A tyrosine on a beta strand stands out at this site, offering a partner its ring, its hydroxyl and its backbone. It belongs to the target, a Helitron helicase-like domain-containing protein from Araneus ventricosus.

Target: MAILRKLGKPDLFLTFICNPSWSEILNCMEGVQRPEDRPDIIIHVFNMKLKELLEDICKHGIFGTVLAYIYVIEFQKRGLPHAHILLTLDSESKKFVQKIILTSL

Starting minibinder: DDDVVKLLLEFNFPFDKDNSVSLPIVIDKKDGPDKKKKAEGDVEVDGETVHIVAEVEKLSKNKYKITVTLEDDDGDKLRIPLEIEV

The predicted pose of the binder on its target:
Amino acid sequence: MAILRKLGKPDLFLTFICNPSWSEILNCMEGVQRPEDRPDIIIHVFNMKLKELLEDICKHGIFGTVLAYIYVIEFQKRGLPHAHILLTLDSESKKFVQKIILTSL
Amino acid sequence: DDDVVKLLLEFNFPFDKDNSVSLPIVIDKKDGPDKKKKAEGDVEVDGETVHIVAEVEKLSKNKYKITVTLEDDDGDKLRIPLEIEV
Repeated sequence: MAILRKLGKPDLFLTFICNPSWSEILNCMEGVQRPEDRPDIIIHVFNMKLKELLEDICKHGIFGTVLAYIYVIEFQKRGLPHAHILLTLDSESKKFVQKIILTSL
Repeated sequence: DDDVVKLLLEFNFPFDKDNSVSLPIVIDKKDGPDKKKKAEGDVEVDGETVHIVAEVEKLSKNKYKITVTLEDDDGDKLRIPLEIEV
């Protein structure tokens, strides 16, 4: 049986952007450091937050049942990490979330 | 390097054992549109192998097109275009 015909095209697109003011980032700063001075901390905390978001989506079902997801994380030396997340939902969950546009978390 | 953008693409199928594949791609923003980037891999889903190809093409100074192509064992394909601004 063809798995790709079951899945179909992505139903929902999300953008998740790093917040340099997250307490997990600020609490790691030493002396006069700013978040931009510590990209290692930014990347670590961003990945932790992204994992939490994906758990909310997939395991806690905040959009219903997810069949597949694709995300693209972009990292650059200058700029905050972004994740672009594409979700494929089951047929019942599609009806529930079709009217929702999400631009931040 | 200030001109490097690292992309990490992950494909995950939570309904089937949470299988995943990750494809890293590195972009140099100084490169022109003629330098295309590609990554590929496989993931097992519901007893089938899904082959995944991610291709990155520069559209303009800060805009990139990512085309993800999936192909299953039956030869069916799914193409997903995505644009990002960096």

All structures and outcomes here are computed predictions, and none has been measured in a laboratory.

At the start, the binder's first strand pairs with target Y69 to F75, while its fifth and sixth strands reach the target's N-terminal helix around I3, L4 and R5. Each candidate adds mutations to the template, the best binder so far, and these carry forward only if it becomes the new template.

## Candidate 1

Q: What does L9M+D76L+I84V do to the starting design?

A: It is expected to be a weaker binder. On the sixth strand, D76L trades a salt bridge with target R5 for added packing on target L4. The other two positions keep their partners, though binder N12 loses a hydrogen bond to target Y69. The missing polar contacts may account for the decline.

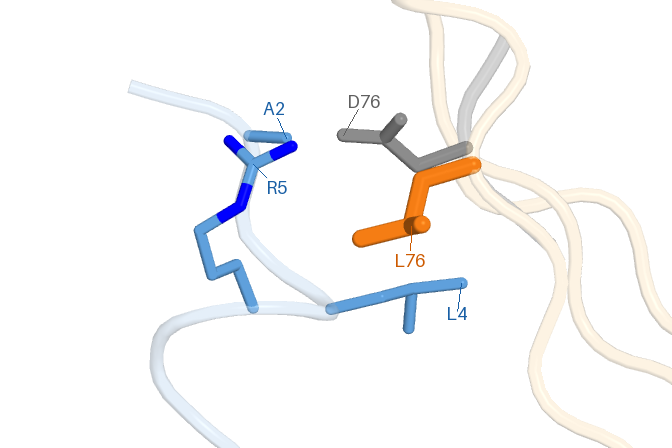
D76L beside target A2, L4 and R5, with the old side chain gray, the new one orange and target residues blue. Throughout, dashed lines are the polar contacts of just the one model drawn; the text follows the consensus of the predictions, so the two can differ.

## Candidate 2

Q: How does L9Y+N12T, in the first strand, fare?

A: A much weaker binder is expected. Threonine keeps the backbone pairing with target Y69 but lacks asparagine's side-chain hydrogen bond. The new tyrosine still meets target V72, where its bulk may fit poorly. Binder D46 also loses its salt bridge to target K6.

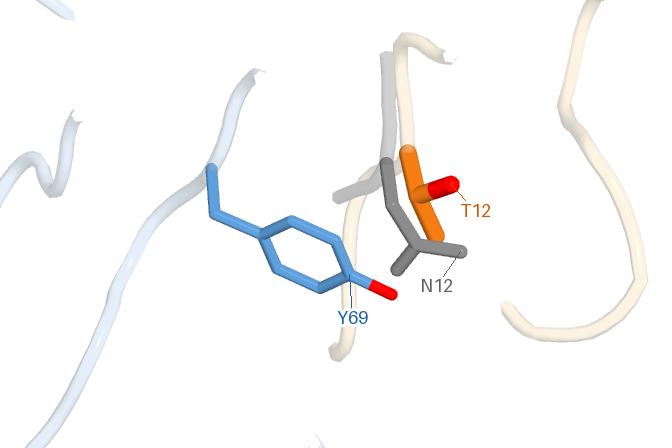
N12T beside target Y69.

## Candidate 3

Q: What follows from F13L+P14A, where the first strand ends?

A: Predicted binding is about the same. Leucine covers target L7 and A68 as phenylalanine did. Alanine gives up proline's packing on target A68 and Y69, but reaches V66 and forms a backbone hydrogen bond with L67, perhaps an even exchange.

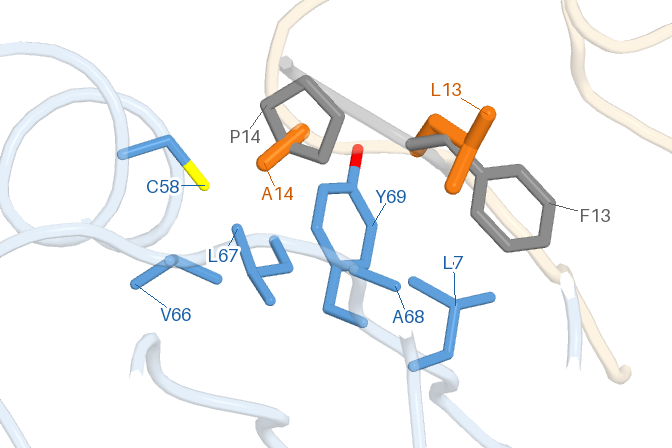
P14A and F13L with target L7, C58 and V66 through Y69.

## Candidate 4

Q: How does L7I+L70G+L78K compare with the template?

A: This candidate is expected to be a far weaker binder. Glycine removes most of position 70's contact with target L4, and lysine brings a charge against target L4 and L7. Both changes seem ill suited to a hydrophobic helix face. Binder I7 keeps target V72 but loses E74.

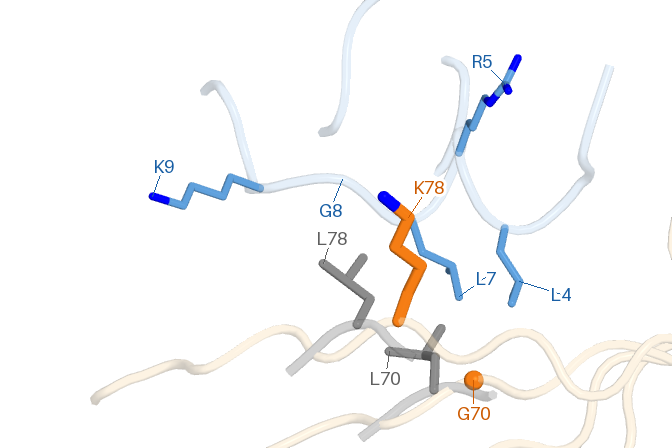
L78K and L70G with target L4, R5, L7, G8 and K9.

## Candidate 5

Q: What comes of adding two aromatic rings with K6F+V86Y?

A: The prediction is a weaker binder. Position 6 keeps its contacts with target F75, and the terminal tyrosine settles against target E74 and Q76. Losses elsewhere may outweigh that gain: binder P14 leaves target C58, and binder D46 loses its salt bridge.

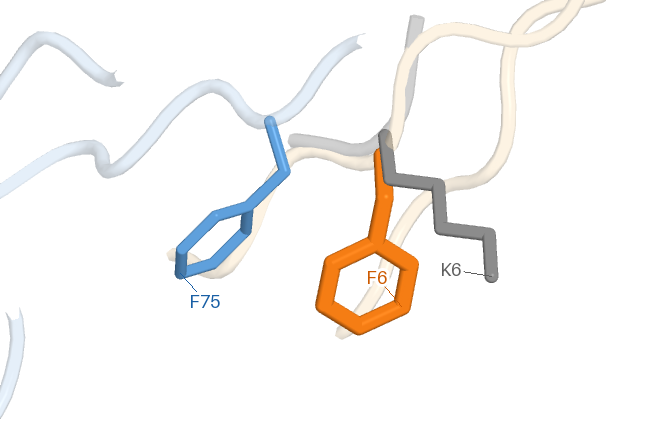
K6F beside target F75.

## Candidate 6

Q: What is the effect of N12G+P14M?

A: It is expected to be a stronger binder and becomes the template. Glycine retains only the backbone bond to target Y69. Methionine lies across target C58, V66, L67 and Y69 and, having the amide hydrogen that proline lacks, can bond to the L67 backbone. Alanine made that bond too without an overall gain, so the bond alone is an unlikely explanation.

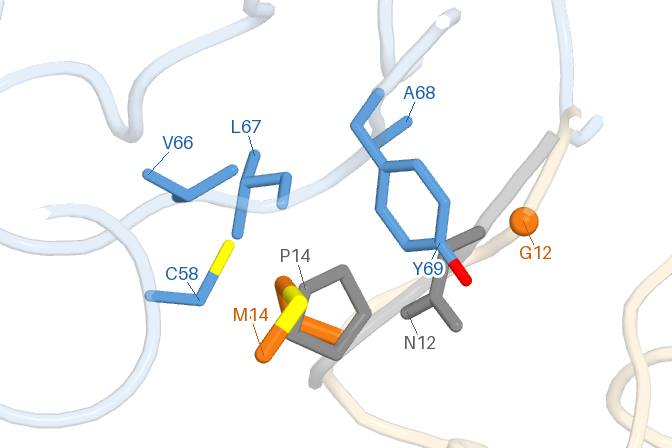
P14M and N12G with target C58 and V66 through Y69.

## Candidate 7

Q: How does the template respond to K6E+F15N+D76E+I84P?

A: Binding is predicted to weaken. The binder shifts, and its strand pairing slips: position 6 moves from target F75 to K77, and position 8 from target I73 to F75. D76E loses the salt bridge to target R5, while proline, generally a poor strand residue, gives up the packing on target H84.

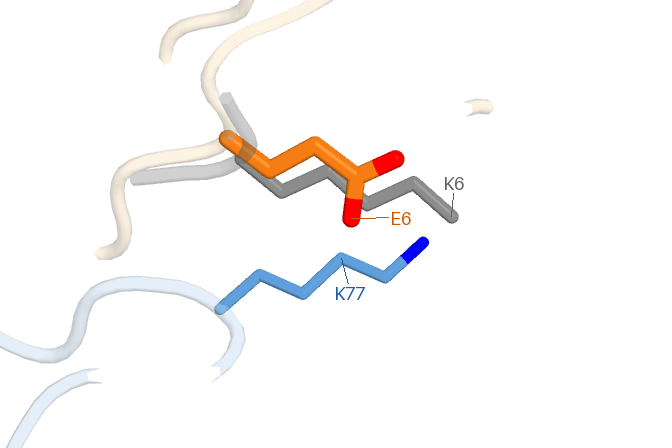
K6E beside target K77, with the old binder laid onto the new pose.

## Candidate 8

Q: Where does E10M+V68Y+L78Y leave the design?

A: A far weaker binder is the expectation. Methionine cannot replace glutamate's hydrogen bond to target Y69. Binder Y68 gains packing on target I70, but binder Y78 loses target L4, and two hydrogen bonds to the target's N-terminal backbone disappear. The large rings may be crowding this face.

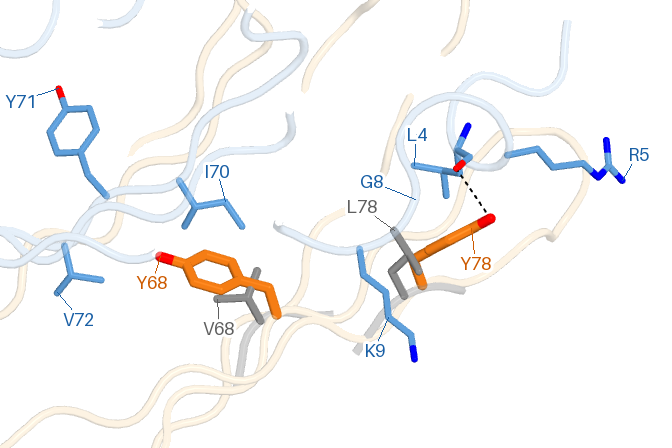
L78Y and V68Y with target L4, R5, G8, K9, I70, Y71 and V72.

## Candidate 9

Q: What does V4I+L8D+F11I, all in the first strand, do?

A: The result is expected to be a stronger binder, and it is the new template. The mutated positions keep their contacts, including the backbone bond from position 8 to target I73, so they offer little explanation. Binder I66 and I80 now reach target V72 and I70 respectively, possibly because the smaller residue at 11 leaves room.

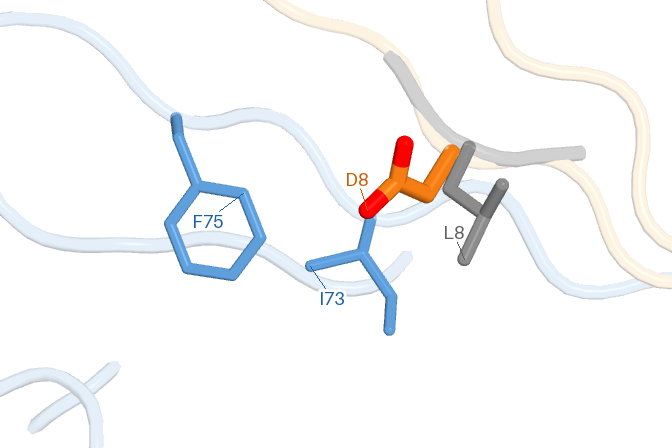
L8D with target I73 and F75.

## Candidate 10

Q: What happens with I11E+E48D+L70H+D74N?

A: It is expected to be a much weaker binder. No reliable bound arrangement emerges, so new contacts cannot be read. In the template, binder I11 rests on target I70 and binder L70 on target L4. Polar replacements plausibly disrupt both hydrophobic contacts, although the other mutations may contribute.

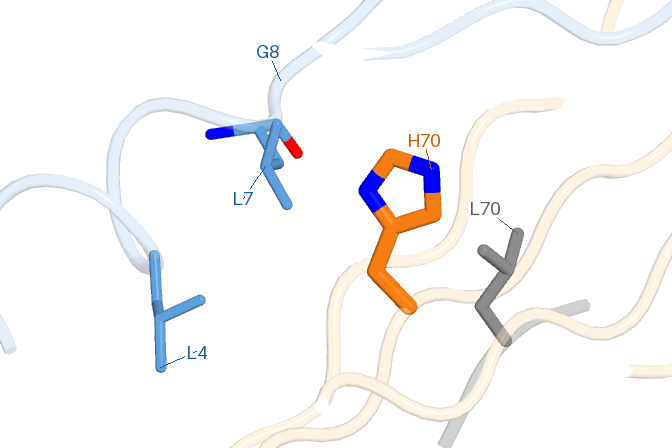
L70H with target L4, L7 and G8.

## Candidate 11

Q: How does M14P+F15E+N19S+E57K turn out?

A: A stronger binder is expected, and it takes over as template. The restored proline touches target C58, V66 and Y69, without the bond to L67. Position 15 moves from target I3 and L7 to T65, and binder D18 gains a salt bridge with target K59, suggesting a better-placed loop. Binder S19 and K57 make no lasting contact.

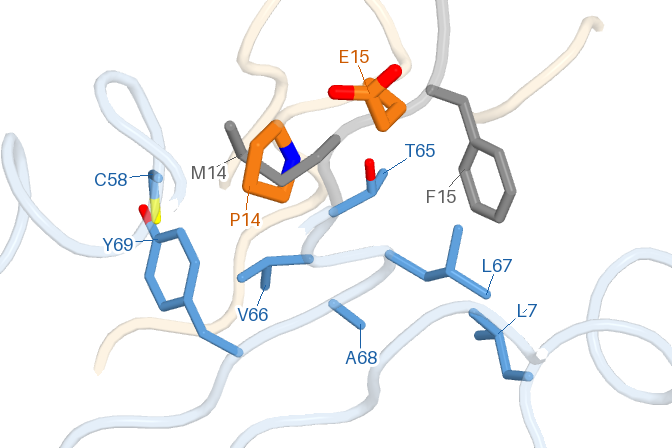
M14P and F15E with target L7, C58 and T65 through Y69.

## Candidate 12

Q: What is predicted for K29F+E71D?

A: It is expected to be a weaker binder. The loop lysine's hydrogen bond to target Q76 is gone, phenylalanine finds no stable partner, and binder V5 also leaves Q76. Position 71 only grazes target L4 either way, making K29F the likelier cause.

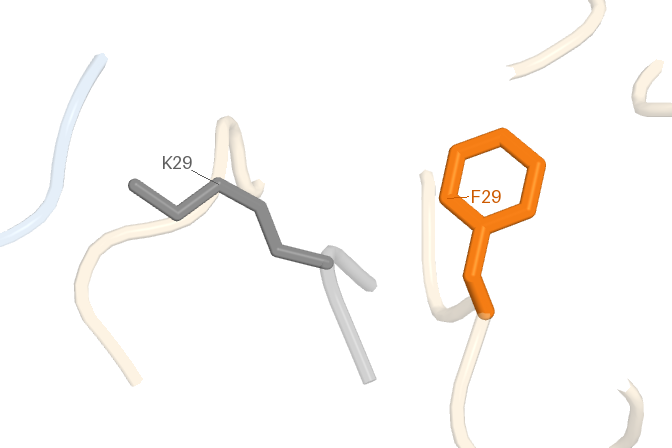
K29F, with the old binder laid onto the new pose and no target residue close enough to draw.

## Candidate 13

Q: And what of D2L+I11V+K29E?

A: Expected binding is essentially unchanged. Leucine forfeits salt bridges with target K77 and R78, but binder E29 trades the Q76 hydrogen bond for its own bridge to K77. New backbone bonds from binder D1 and D3 to that target loop may also compensate. Valine maintains contact with target I70.

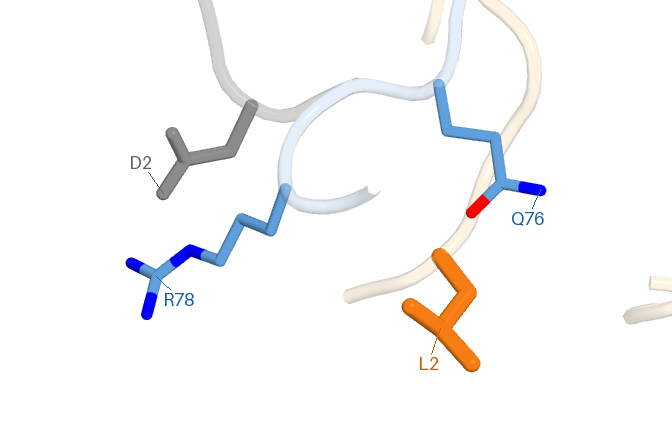
D2L with target Q76 and R78, the old binder laid onto the new pose.

## Candidate 14

Q: What does D1Y+I4Y+P14W+V50K bring?

A: The design is expected to be a far weaker binder. Tryptophan touches target L67 in place of C58, V66 and Y69, and may be too large for proline's niche. The tyrosines reach target R78 and K77, and the lysine just brushes target I3. Meanwhile, binder D2 loses its bridge to K77, and binder E10 its hold on Y69.

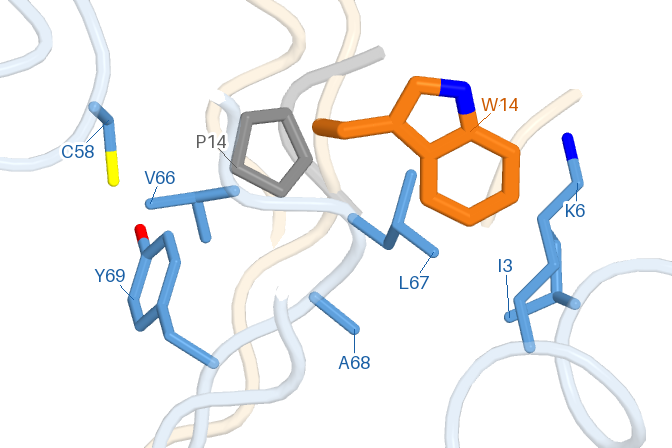
P14W with target I3, K6, C58 and V66 through Y69.

## Candidate 15

Q: How does L7F+I11V+P14G+E15H compare?

A: Weaker binding is predicted. Positions 7 and 11 keep their partners, which points toward the loop. Glycine bonds to the target L67 backbone but has no side chain to replace proline's packing. Histidine leaves target T65, and the bridge from binder D18 to target K59 breaks.

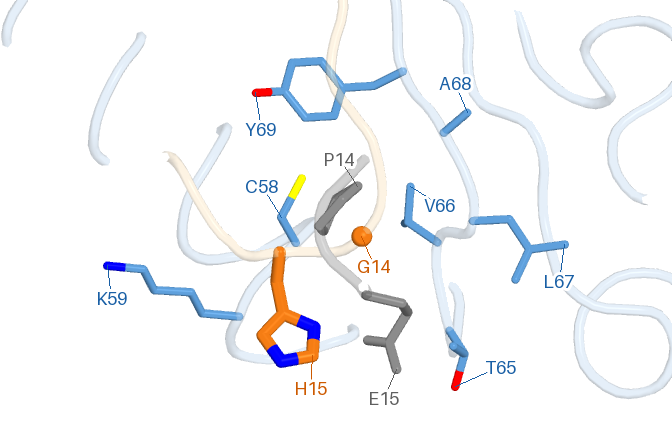
P14G and E15H with target C58, K59 and T65 through Y69.

## Candidate 16

Q: What results from D1S+K6Y+E15K?

A: It is expected to bind about as well as the template. Tyrosine adds packing on target F75 while preserving the backbone bond, and serine stays at the fringe. Lysine meets target T65 as glutamate did, suggesting that the sign of the charge at 15 matters little.

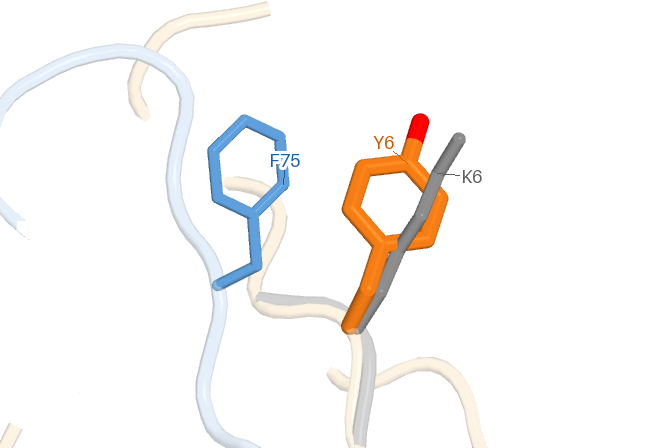
K6Y beside target F75.

## Candidate 17

Q: How does G12Y+K29D+V45A+I80L fare?

A: A much weaker binder is expected. Binder Y12 lies against target C58 and Y69, apparently displacing binder P14 from C58. K29D loses the hydrogen bond to target Q76, and V45A loses target I3. I80L keeps target P10 and I70, so the cost probably lies among the other three.

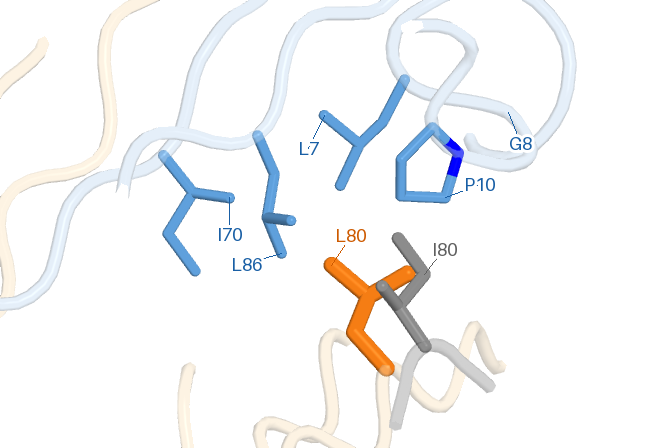
I80L with target L7, G8, P10, I70 and L86.

## What the target wants

The best design is candidate 11, expected to be a far stronger binder than the start, with a confidently predicted interface. It carries V4I+L8D+F11I+N12G+F15E+N19S+E57K.

Final sequence: DDDIVKLDLEIGFPEDKDSSVSLPIVIDKKDGPDKKKKAEGDVEVDGETVHIVAEVKKLSKNKYKITVTLEDDDGDKLRIPLEIEV

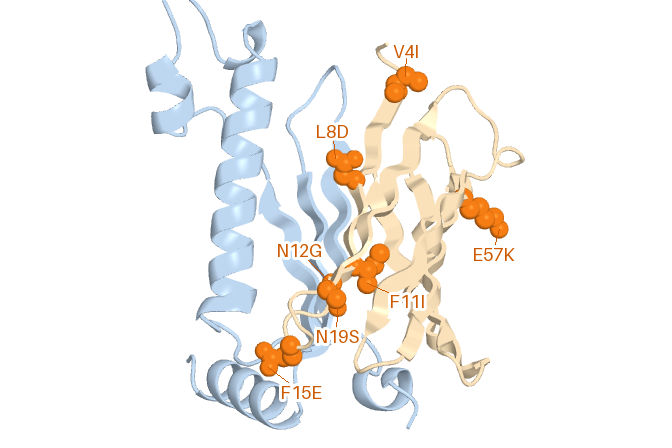
The final complex, with the target pale blue, the binder pale orange and side chains that differ from the start as orange spheres.

The predictions favor a strand whose positions 6, 8, 10 and 12 pair with the backbone of target F75, I73, Y71 and Y69, with glutamate at 10 bonding to both tyrosines and glycine at 12. They favor moderately sized hydrophobic side chains at binder 9, 11, 68 and 80 against target I70 and V72, and at 45, 70 and 78 against target I3, L4 and G8. In the loop, proline or methionine at 14 covers target C58, and 15 appears to accept either charge.

Around this core, the favored polar links join binder D76 to target R5, binder D18 to target K59, and binder positions 2 and 29 to target Q76 through R78. Because mutations came in groups, individual preferences remain inferences. The predictions argue against very bulky rings at 9, 12, 14 or 78, polar or shrunken side chains in the hydrophobic patches, and giving up a polar link without a replacement.